Target, a DUF664 domain-containing protein from Actinomycetes: MTRERTELLAHLEAERRHVLAAVEGLSEEELTRPVAPSGWSIAELLHHLTYDDEIFWAGAIVGGDEECRGLLRDGWAVPVTTGAEAVEGYRRWTHHVDGLLADVDLDASPRWWPPQEVFPFPPFEDARACVLRLLVETATHAGHLDMARERIDGRQHLVVG
Starting binder, an 84-residue minibinder: MTLTDEEFDELLEYFSDLLEEMKAEGVPMDSEEALEAKDELVELYELALEQGNRRAAREFAKLLARNYPDDKAIIFRIIYNDVI

Structure prediction before any mutation:
């Protein structure tokens, strides 16, 4: 249990660092231009990761955090003010929820779940399932950011051998 | 019913303009007209999802979330489809 929590949180932190590394050094125009065939920008994807993954899964669901529960919204719909703000928002919220996850009991039920009359997905069995979902989402989108970065300036993340 | 990308784009533009006009004229978003627009947007959102048109679904979800932010049923439905 303690080893499992340590490994999951270490992998989550590694993927969060991957996200930030993939967008490092990009200009405002590069952060906000549409880069995917579906039309999203890096800043919009960072909003999605911040609200729909970090605030939702870690903050509201696992942590039961009142501030995070009050911020639930569609991250894709959050207007981009600047790319820099999107990056700093991601840093801020990952830091905030890290405090909530530090002592998580992976076998415990989530501290909060949305009302099922408006969220018809049954609760995940435990915090483990929620943390795994966050990890998978973060890793998947880190890969999307790698491809977006390569389209912008050709930089390839994690091509080390 | 199956819509093309172009048909979705036309409907996205129509509803985006309609919602902007309602806001500019001070139409309450809980009025009958605004609630009818919401219901139509939900149908188009779900149709886009059923067709696998993720781009169109995202754009309708954005319109819904931006214009009806207090409708928690819609907000949680959008989150549900994003996180499941």

The site on the target combined helical residues, among them Glu44, His48, Asp52, Phe56, Trp57, Leu72, Trp76 and His141, with loop residues that included Ser38, Trp40, Pro114, Val118, Phe119 and Phe121. It was therefore largely nonpolar and aromatic, with acidic groups at intervals. The starting binder covered it with helices 3 and 4 and the C-terminal tail. On helix 3, binder Arg58 and Lys62 paired with target Asp74 and Glu44; on helix 4, binder Phe76 lay among Leu72, Pro114, Val118 and Phe119. All structures and outcomes here are computed: a prediction model's scoring of the interface, not a laboratory measurement, decided whether a mutant counted as better or worse. Each mutant was compared with the baseline, the best design up to that point.

The first mutant carried Glu20Ala+Lys72Leu+Ile78Leu+Tyr80Trp. Its predicted affinity increased clearly, and all four substitutions entered the baseline. Tyr80, on helix 4, had packed against target Phe119 and Phe121; Trp80 also reached Trp57 and Phe124. Leu72 settled on Val118, which Lys72 had only grazed. Residue 78 stayed on Asp74, and residue 20 had no steady contact. The larger aromatic surface of Trp80 probably helped, though its share was not isolated.

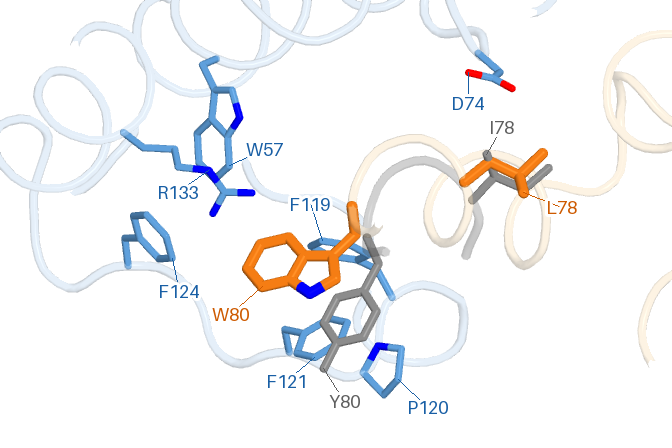
Tyr80Trp and Ile78Leu near target Trp57, Phe119, Phe121 and Phe124, with the old side chains gray, the new ones orange and the target blue. Throughout, dashed lines are the polar contacts of just the one model drawn; the text counts only contacts that most of the models share.

The next mutant, Ala61Asn+Ala73Met, was a poorer predicted binder, and the baseline was kept. On helix 3, Asn61 gained a hydrogen bond to target Asp74, where Ala61 had made only slight contact. On helix 4, Met73 remained on Val118, as Ala73 had been. Elsewhere, binder Arg58 gained a salt bridge with Glu44, but Phe76 lost Trp112. That lost aromatic contact may have outweighed the polar gains.

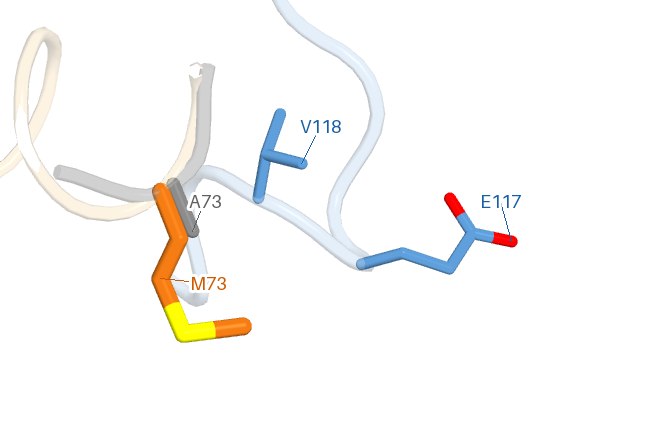
Ala73Met beside target Glu117 and Val118.

Arg66Tyr+Ile84Ser was strongly disfavored by the calculation, so neither substitution was retained. The Arg66 side chain, on helix 3, had hydrogen-bonded to the backbone of target Ala77 and packed there; Tyr66 made no steady contact. In the C-terminal tail, Ile84 had packed on Trp40, Trp76, His141 and His144, whereas Ser84 packed only on Trp76, although its backbone bonded to Ser38 and Trp40. Serine's small, polar side chain probably covered this surface poorly.

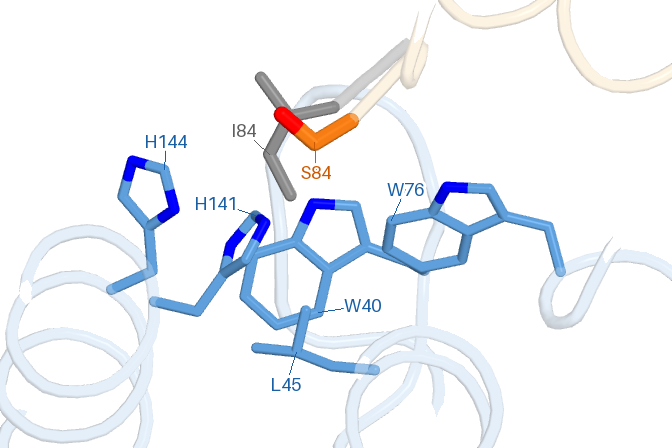
Ile84Ser near target Trp40, Leu45, Trp76, His141 and His144.

With Arg55Leu+Arg66His+Leu78Val+Ile84Trp, predicted affinity decreased sharply, and the baseline stood. Leu55 scarcely met Ser38, on which Arg55 had packed; His66 lost Arg66's contacts at Ala77; and Val78 drew back from Asp74, where Leu78 had packed. Trp84 held Trp76 and His141 but lost Trp40, His144 and the backbone hydrogen bond to Ser38. The tail may have been unable to fit so large a side chain without giving up contacts, but the four effects cannot be separated.

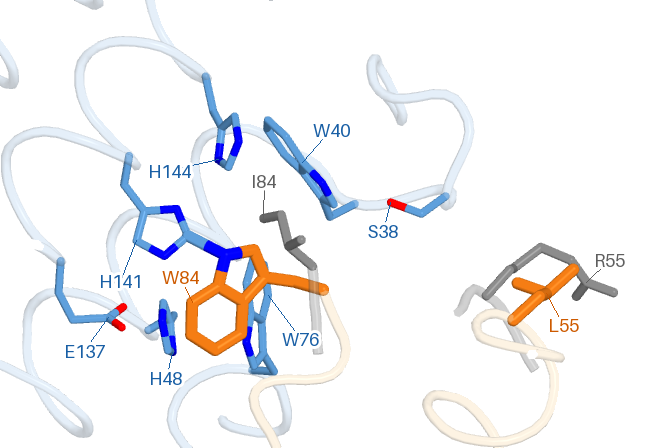
Ile84Trp and Arg55Leu near target Ser38, Trp40, Trp76 and His141.

Arg58Leu+Ala61Val left predicted affinity essentially unchanged, and the baseline was not replaced. On helix 3, Leu58 kept Arg58's packing on target Trp40 and Trp76 but lost its side-chain hydrogen bond to the backbone of Ser38. Val61 packed on Trp76, whereas Ala61 had only brushed Asp74. The added nonpolar contact may have offset the lost hydrogen bond.

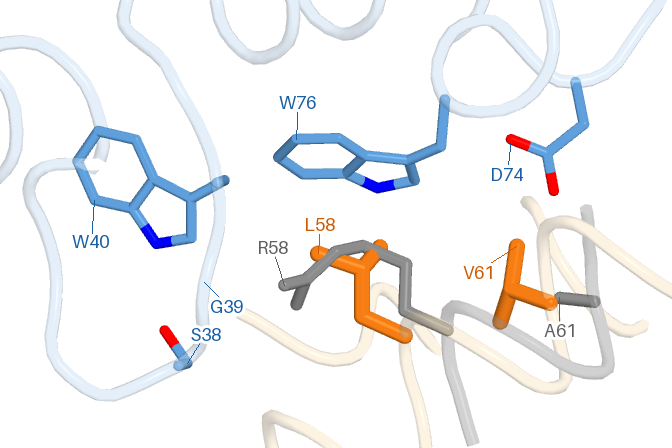
Arg58Leu and Ala61Val near target Ser38, Gly39, Trp40, Asp74 and Trp76.

Glu46Lys+Ala61Gly was a better predicted binder by a clear margin, and both substitutions joined the baseline. Residue 46, on helix 2, had no steady target contact as either glutamate or lysine. At position 61, on helix 3, glycine touched Asp74 as lightly as alanine had. These contacts do not explain the gain, and neither substitution was tested alone.

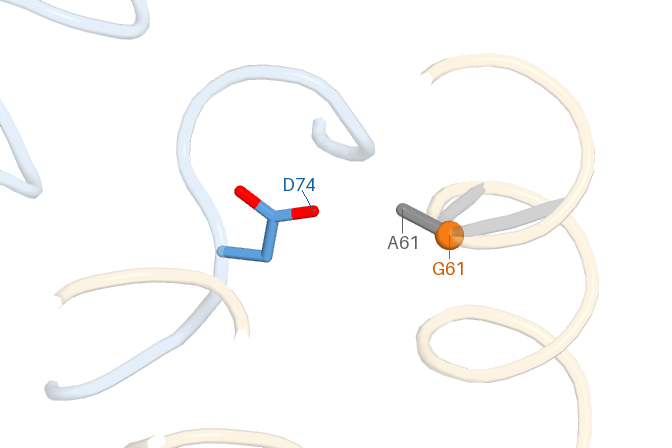
Ala61Gly beside target Asp74.

The mutant Phe76His+Ile79Val suffered a large drop in predicted affinity and was not carried forward. In the baseline, Phe76 was at the center of the helix 4 contact, against target Phe56, Leu72, Trp112, Pro114, Val118 and Phe119, while Ile79 packed on Asp52, Phe56 and Arg73. The mutant's placement was too uncertain for its contacts to be read. Histidine's greater polarity probably suited Phe76's nonpolar surroundings poorly, though Ile79Val may also have contributed.

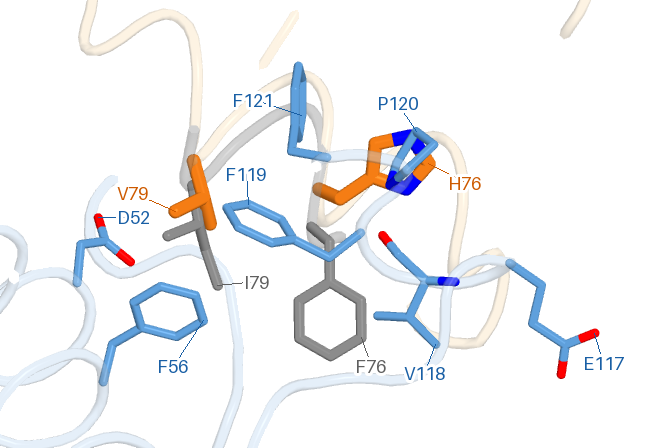
Phe76His and Ile79Val near target Asp52, Phe56, Val118 and Phe119.

Arg54Lys+Leu78Phe was a much poorer predicted binder, and the baseline remained in place. Arg54, on helix 3, had only skimmed Ser38, and Lys54 made no steady contact. Phe78, on helix 4, still packed on Asp74, as Leu78 had. The losses lay elsewhere: Phe76 left Trp112, Ile79 left Arg73 and Asp82 left His48. The bulk of Phe78 may have disturbed its neighbors.

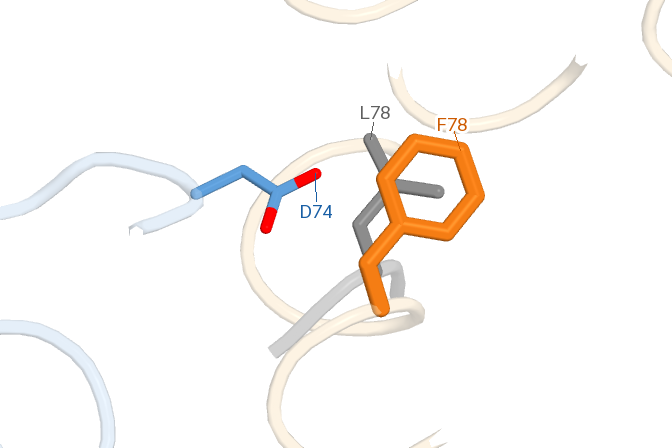
Leu78Phe beside target Asp74.

The calculation strongly disfavored Arg58Gln+Ile79Met, and neither substitution was adopted. Arg58 had hydrogen-bonded to the backbone of Ser38 and packed on Ser38, Trp40 and Trp76; Gln58 made only faint contact there. On helix 4, Met79 retained Asp52 and Phe56 but lost Arg73. Phe76 also lost Trp112, and Trp80 lost Phe124. Glutamine, shorter than arginine and uncharged, probably covered the tryptophans less well.

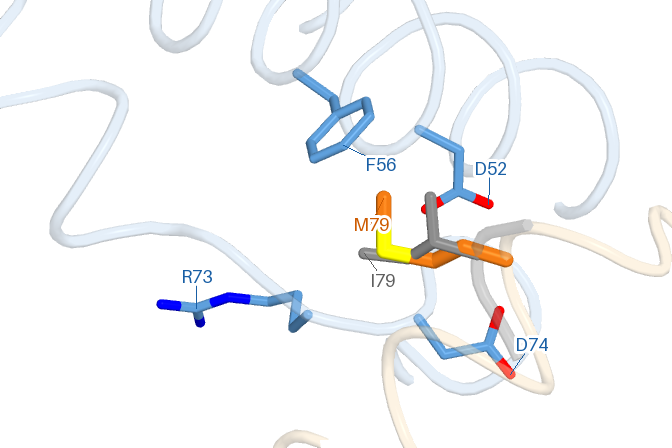
Ile79Met near target Asp52, Phe56, Arg73 and Asp74.

For Phe76Met+Val83Ile, predicted affinity decreased, though less severely, and the baseline was unchanged. Met76 kept target Phe56, Leu72, Pro114 and Phe119 but lost Trp112 and Val118. In the tail, residue 83 made only marginal contact with Trp76 before and after. Methionine is nonpolar but lacks an aromatic ring, which may explain its weaker fit in this aromatic setting.

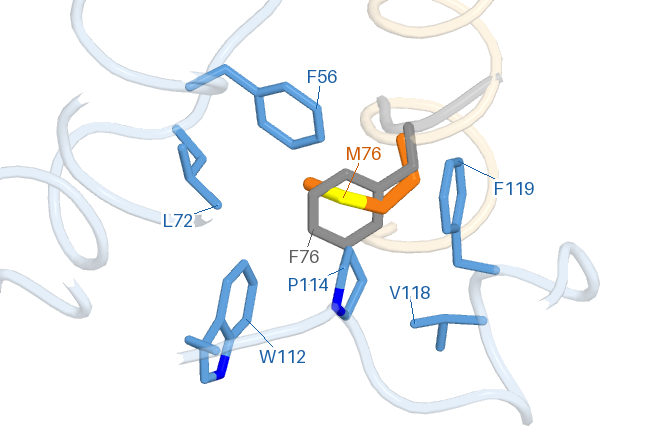
Phe76Met near target Phe56, Leu72, Trp112, Pro114, Val118 and Phe119.

Asp39Glu+Asn81Phe was favored by the calculation, a plain improvement, and both substitutions entered the baseline. Residue 39, on helix 2, had no steady contact in either form. Asn81, just after helix 4, had none either, but Phe81 packed on target Phe121. Nearby, Ala65 gained Trp76 and Ala77, while Arg66 exchanged its hydrogen bond at Ala77 for packing on Pro79. The new aromatic contact at Phe121 is the likeliest contributor, although the pair was not separated.

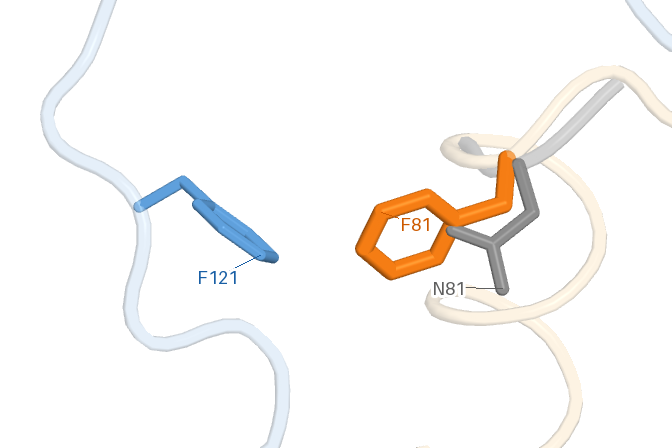
Asn81Phe beside target Phe121.

Arg58Trp+Leu72Ile+Leu78Ile+Ile84Tyr brought a steep fall in predicted affinity, and the baseline was retained. Arg58 had bonded to the Ser38 backbone and packed on Trp40 and Trp76; Leu72 had packed on Val118, Leu78 on Trp76, and Ile84 on Trp40, Leu45 and His48. No dependable arrangement was predicted for the mutant, so the loss cannot be traced to one position.

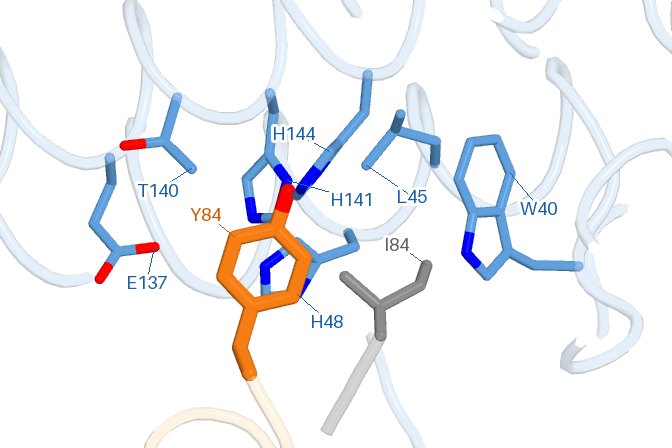
Ile84Tyr laid onto the earlier design's pose, near target Trp40, Leu45, His48 and His141.

Leu72Ile+Leu78Val, both on helix 4, gave a far poorer predicted binder, and the leucines stayed in the baseline. Leu72 had packed on target Val118 and Leu78 on Trp76; the mutant's own contacts could not be assigned with confidence. Both replacements were nonpolar, so lost hydrophobic character alone is an unlikely explanation. Side-chain shape may have mattered.

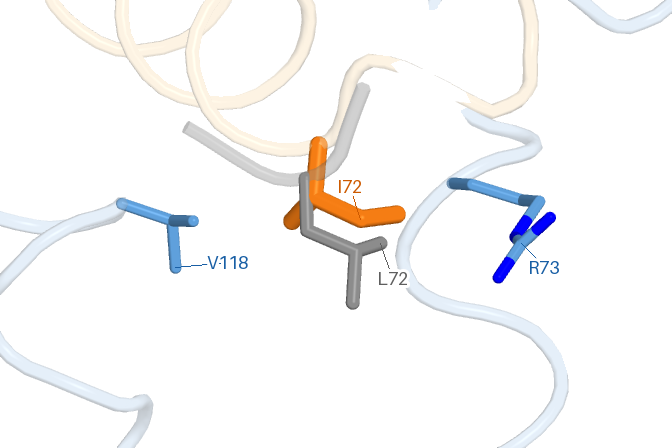
Leu72Ile near target Arg73 and Val118.

Arg55Asp+Lys62Ala was heavily disfavored by the calculation, and the baseline kept both basic residues. On helix 3, Arg55 had packed on Ser38, while Lys62 had formed a salt bridge with target Glu44 and packed on Trp76. The mutant's interface was not resolved reliably. Alanine cannot replace lysine's charge opposite Glu44, a probable part of the loss, but the effect of Arg55Asp was not isolated.

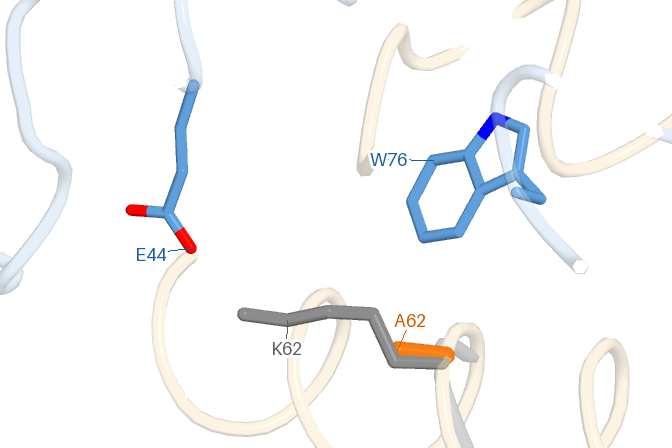
Lys62Ala laid onto the earlier design's pose, near target Glu44 and Trp76.

In Arg58Asn+Arg66Ile+Trp80Tyr+Asp82Arg, predicted affinity again decreased greatly, and no substitution was kept. Besides Arg58's contacts, the baseline had Arg66 on Ala77 and Pro79, Trp80 on Trp57, Phe119, Phe121 and Phe124, and Asp82 hydrogen-bonded to His48 and His141. Asp82 also lay near the like charge of Glu137. Without a trustworthy mutant pose, the contacts do not show which change did the damage.

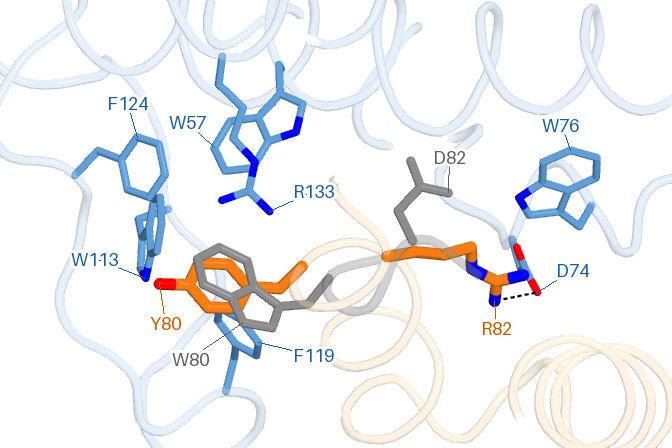
Trp80Tyr and Asp82Arg near target Trp57, Trp76, Phe119, Phe124 and Arg133.

Glu39Asp+Pro69Lys+Leu72Pro+Trp80Tyr was also a much poorer predicted binder, leaving the baseline intact. Residue 39 still had no steady contact, residue 69 kept its backbone hydrogen bond to Arg73, and Pro72 still packed on Val118. Tyr80 kept Phe119 and Phe121 and gained a backbone hydrogen bond to Arg133, but lost Trp57 and Phe124. Tyrosine's smaller aromatic surface may account for part of the decline.

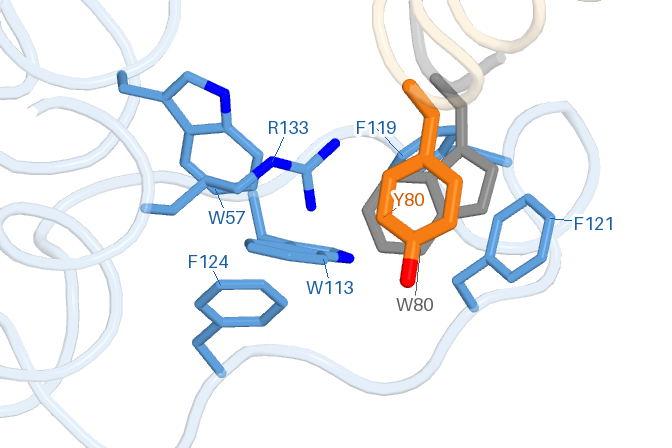
Trp80Tyr near target Trp57, Phe119, Phe121, Phe124 and Arg133.

Arg58Ile+Arg66Ala+Ile75His+Asp82Pro was strongly disfavored as well, and none of it was carried forward. In the baseline, Arg58 engaged Ser38, Trp40 and Trp76, Arg66 packed on Ala77 and Pro79, Ile75 packed on Arg73, and Asp82 hydrogen-bonded to His48 and His141. The mutant had no clear predicted interface. Proline's side chain cannot supply Asp82's hydrogen bonds, one plausible reason among several.

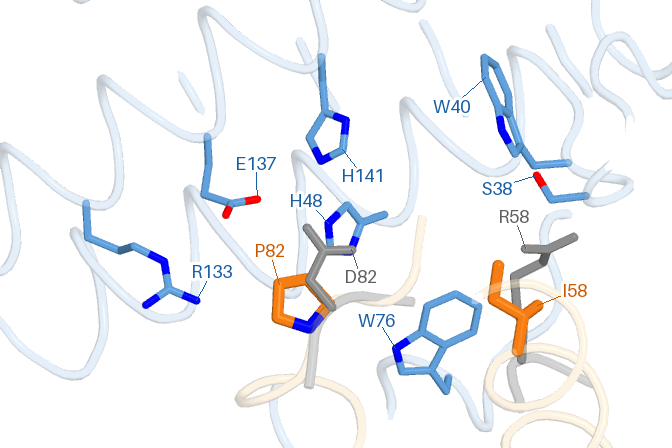
Arg58Ile and Asp82Pro near target Ser38, Trp40, His48, Trp76 and His141.

The best design was therefore the baseline established by Asp39Glu+Asn81Phe, which also carried Glu20Ala, Glu46Lys, Ala61Gly, Lys72Leu, Ile78Leu and Tyr80Trp. Its predicted affinity was much higher than that of the starting binder.
Final binder: MTLTDEEFDELLEYFSDLLAEMKAEGVPMDSEEALEAKEELVELYKLALEQGNRRAAREFGKLLARNYPDDLAIIFRLIWFDVI

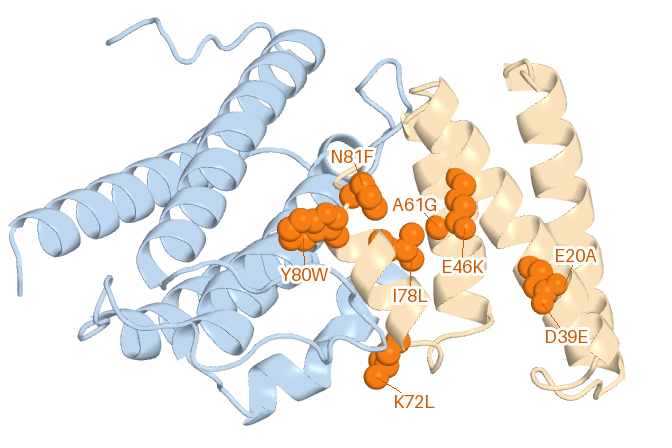
The whole final complex, with the target pale blue, the binder pale orange and the side chains that differ from the start shown as orange spheres.

Overall, the predictions favor a binder that meets this target's aromatic surface with large nonpolar side chains on helix 4: Phe76 amid Phe56, Leu72, Trp112 and Phe119, Trp80 across Trp57 and Phe124, and Phe81 on Phe121. They also favor leucine at 72 and 78 and isoleucine at 79 and 84; the alternatives tried there, even nonpolar ones, accompanied losses. On helix 3, a basic residue at 62 suits Glu44, and arginine at 66 suits the Ala77 and Pro79 edge. Arginine at 58 serves Ser38, Trp40 and Trp76, although leucine was tolerated alongside Ala61Val. Asp82 appears useful for its hydrogen bonds to His48 and His141, despite nearby Glu137. The predictions advise against polar or smaller replacements at 76 and 80, and against serine or a bulky aromatic at 84. Because substitutions were made together, these remain preferences for whole combinations, not proven effects of single residues.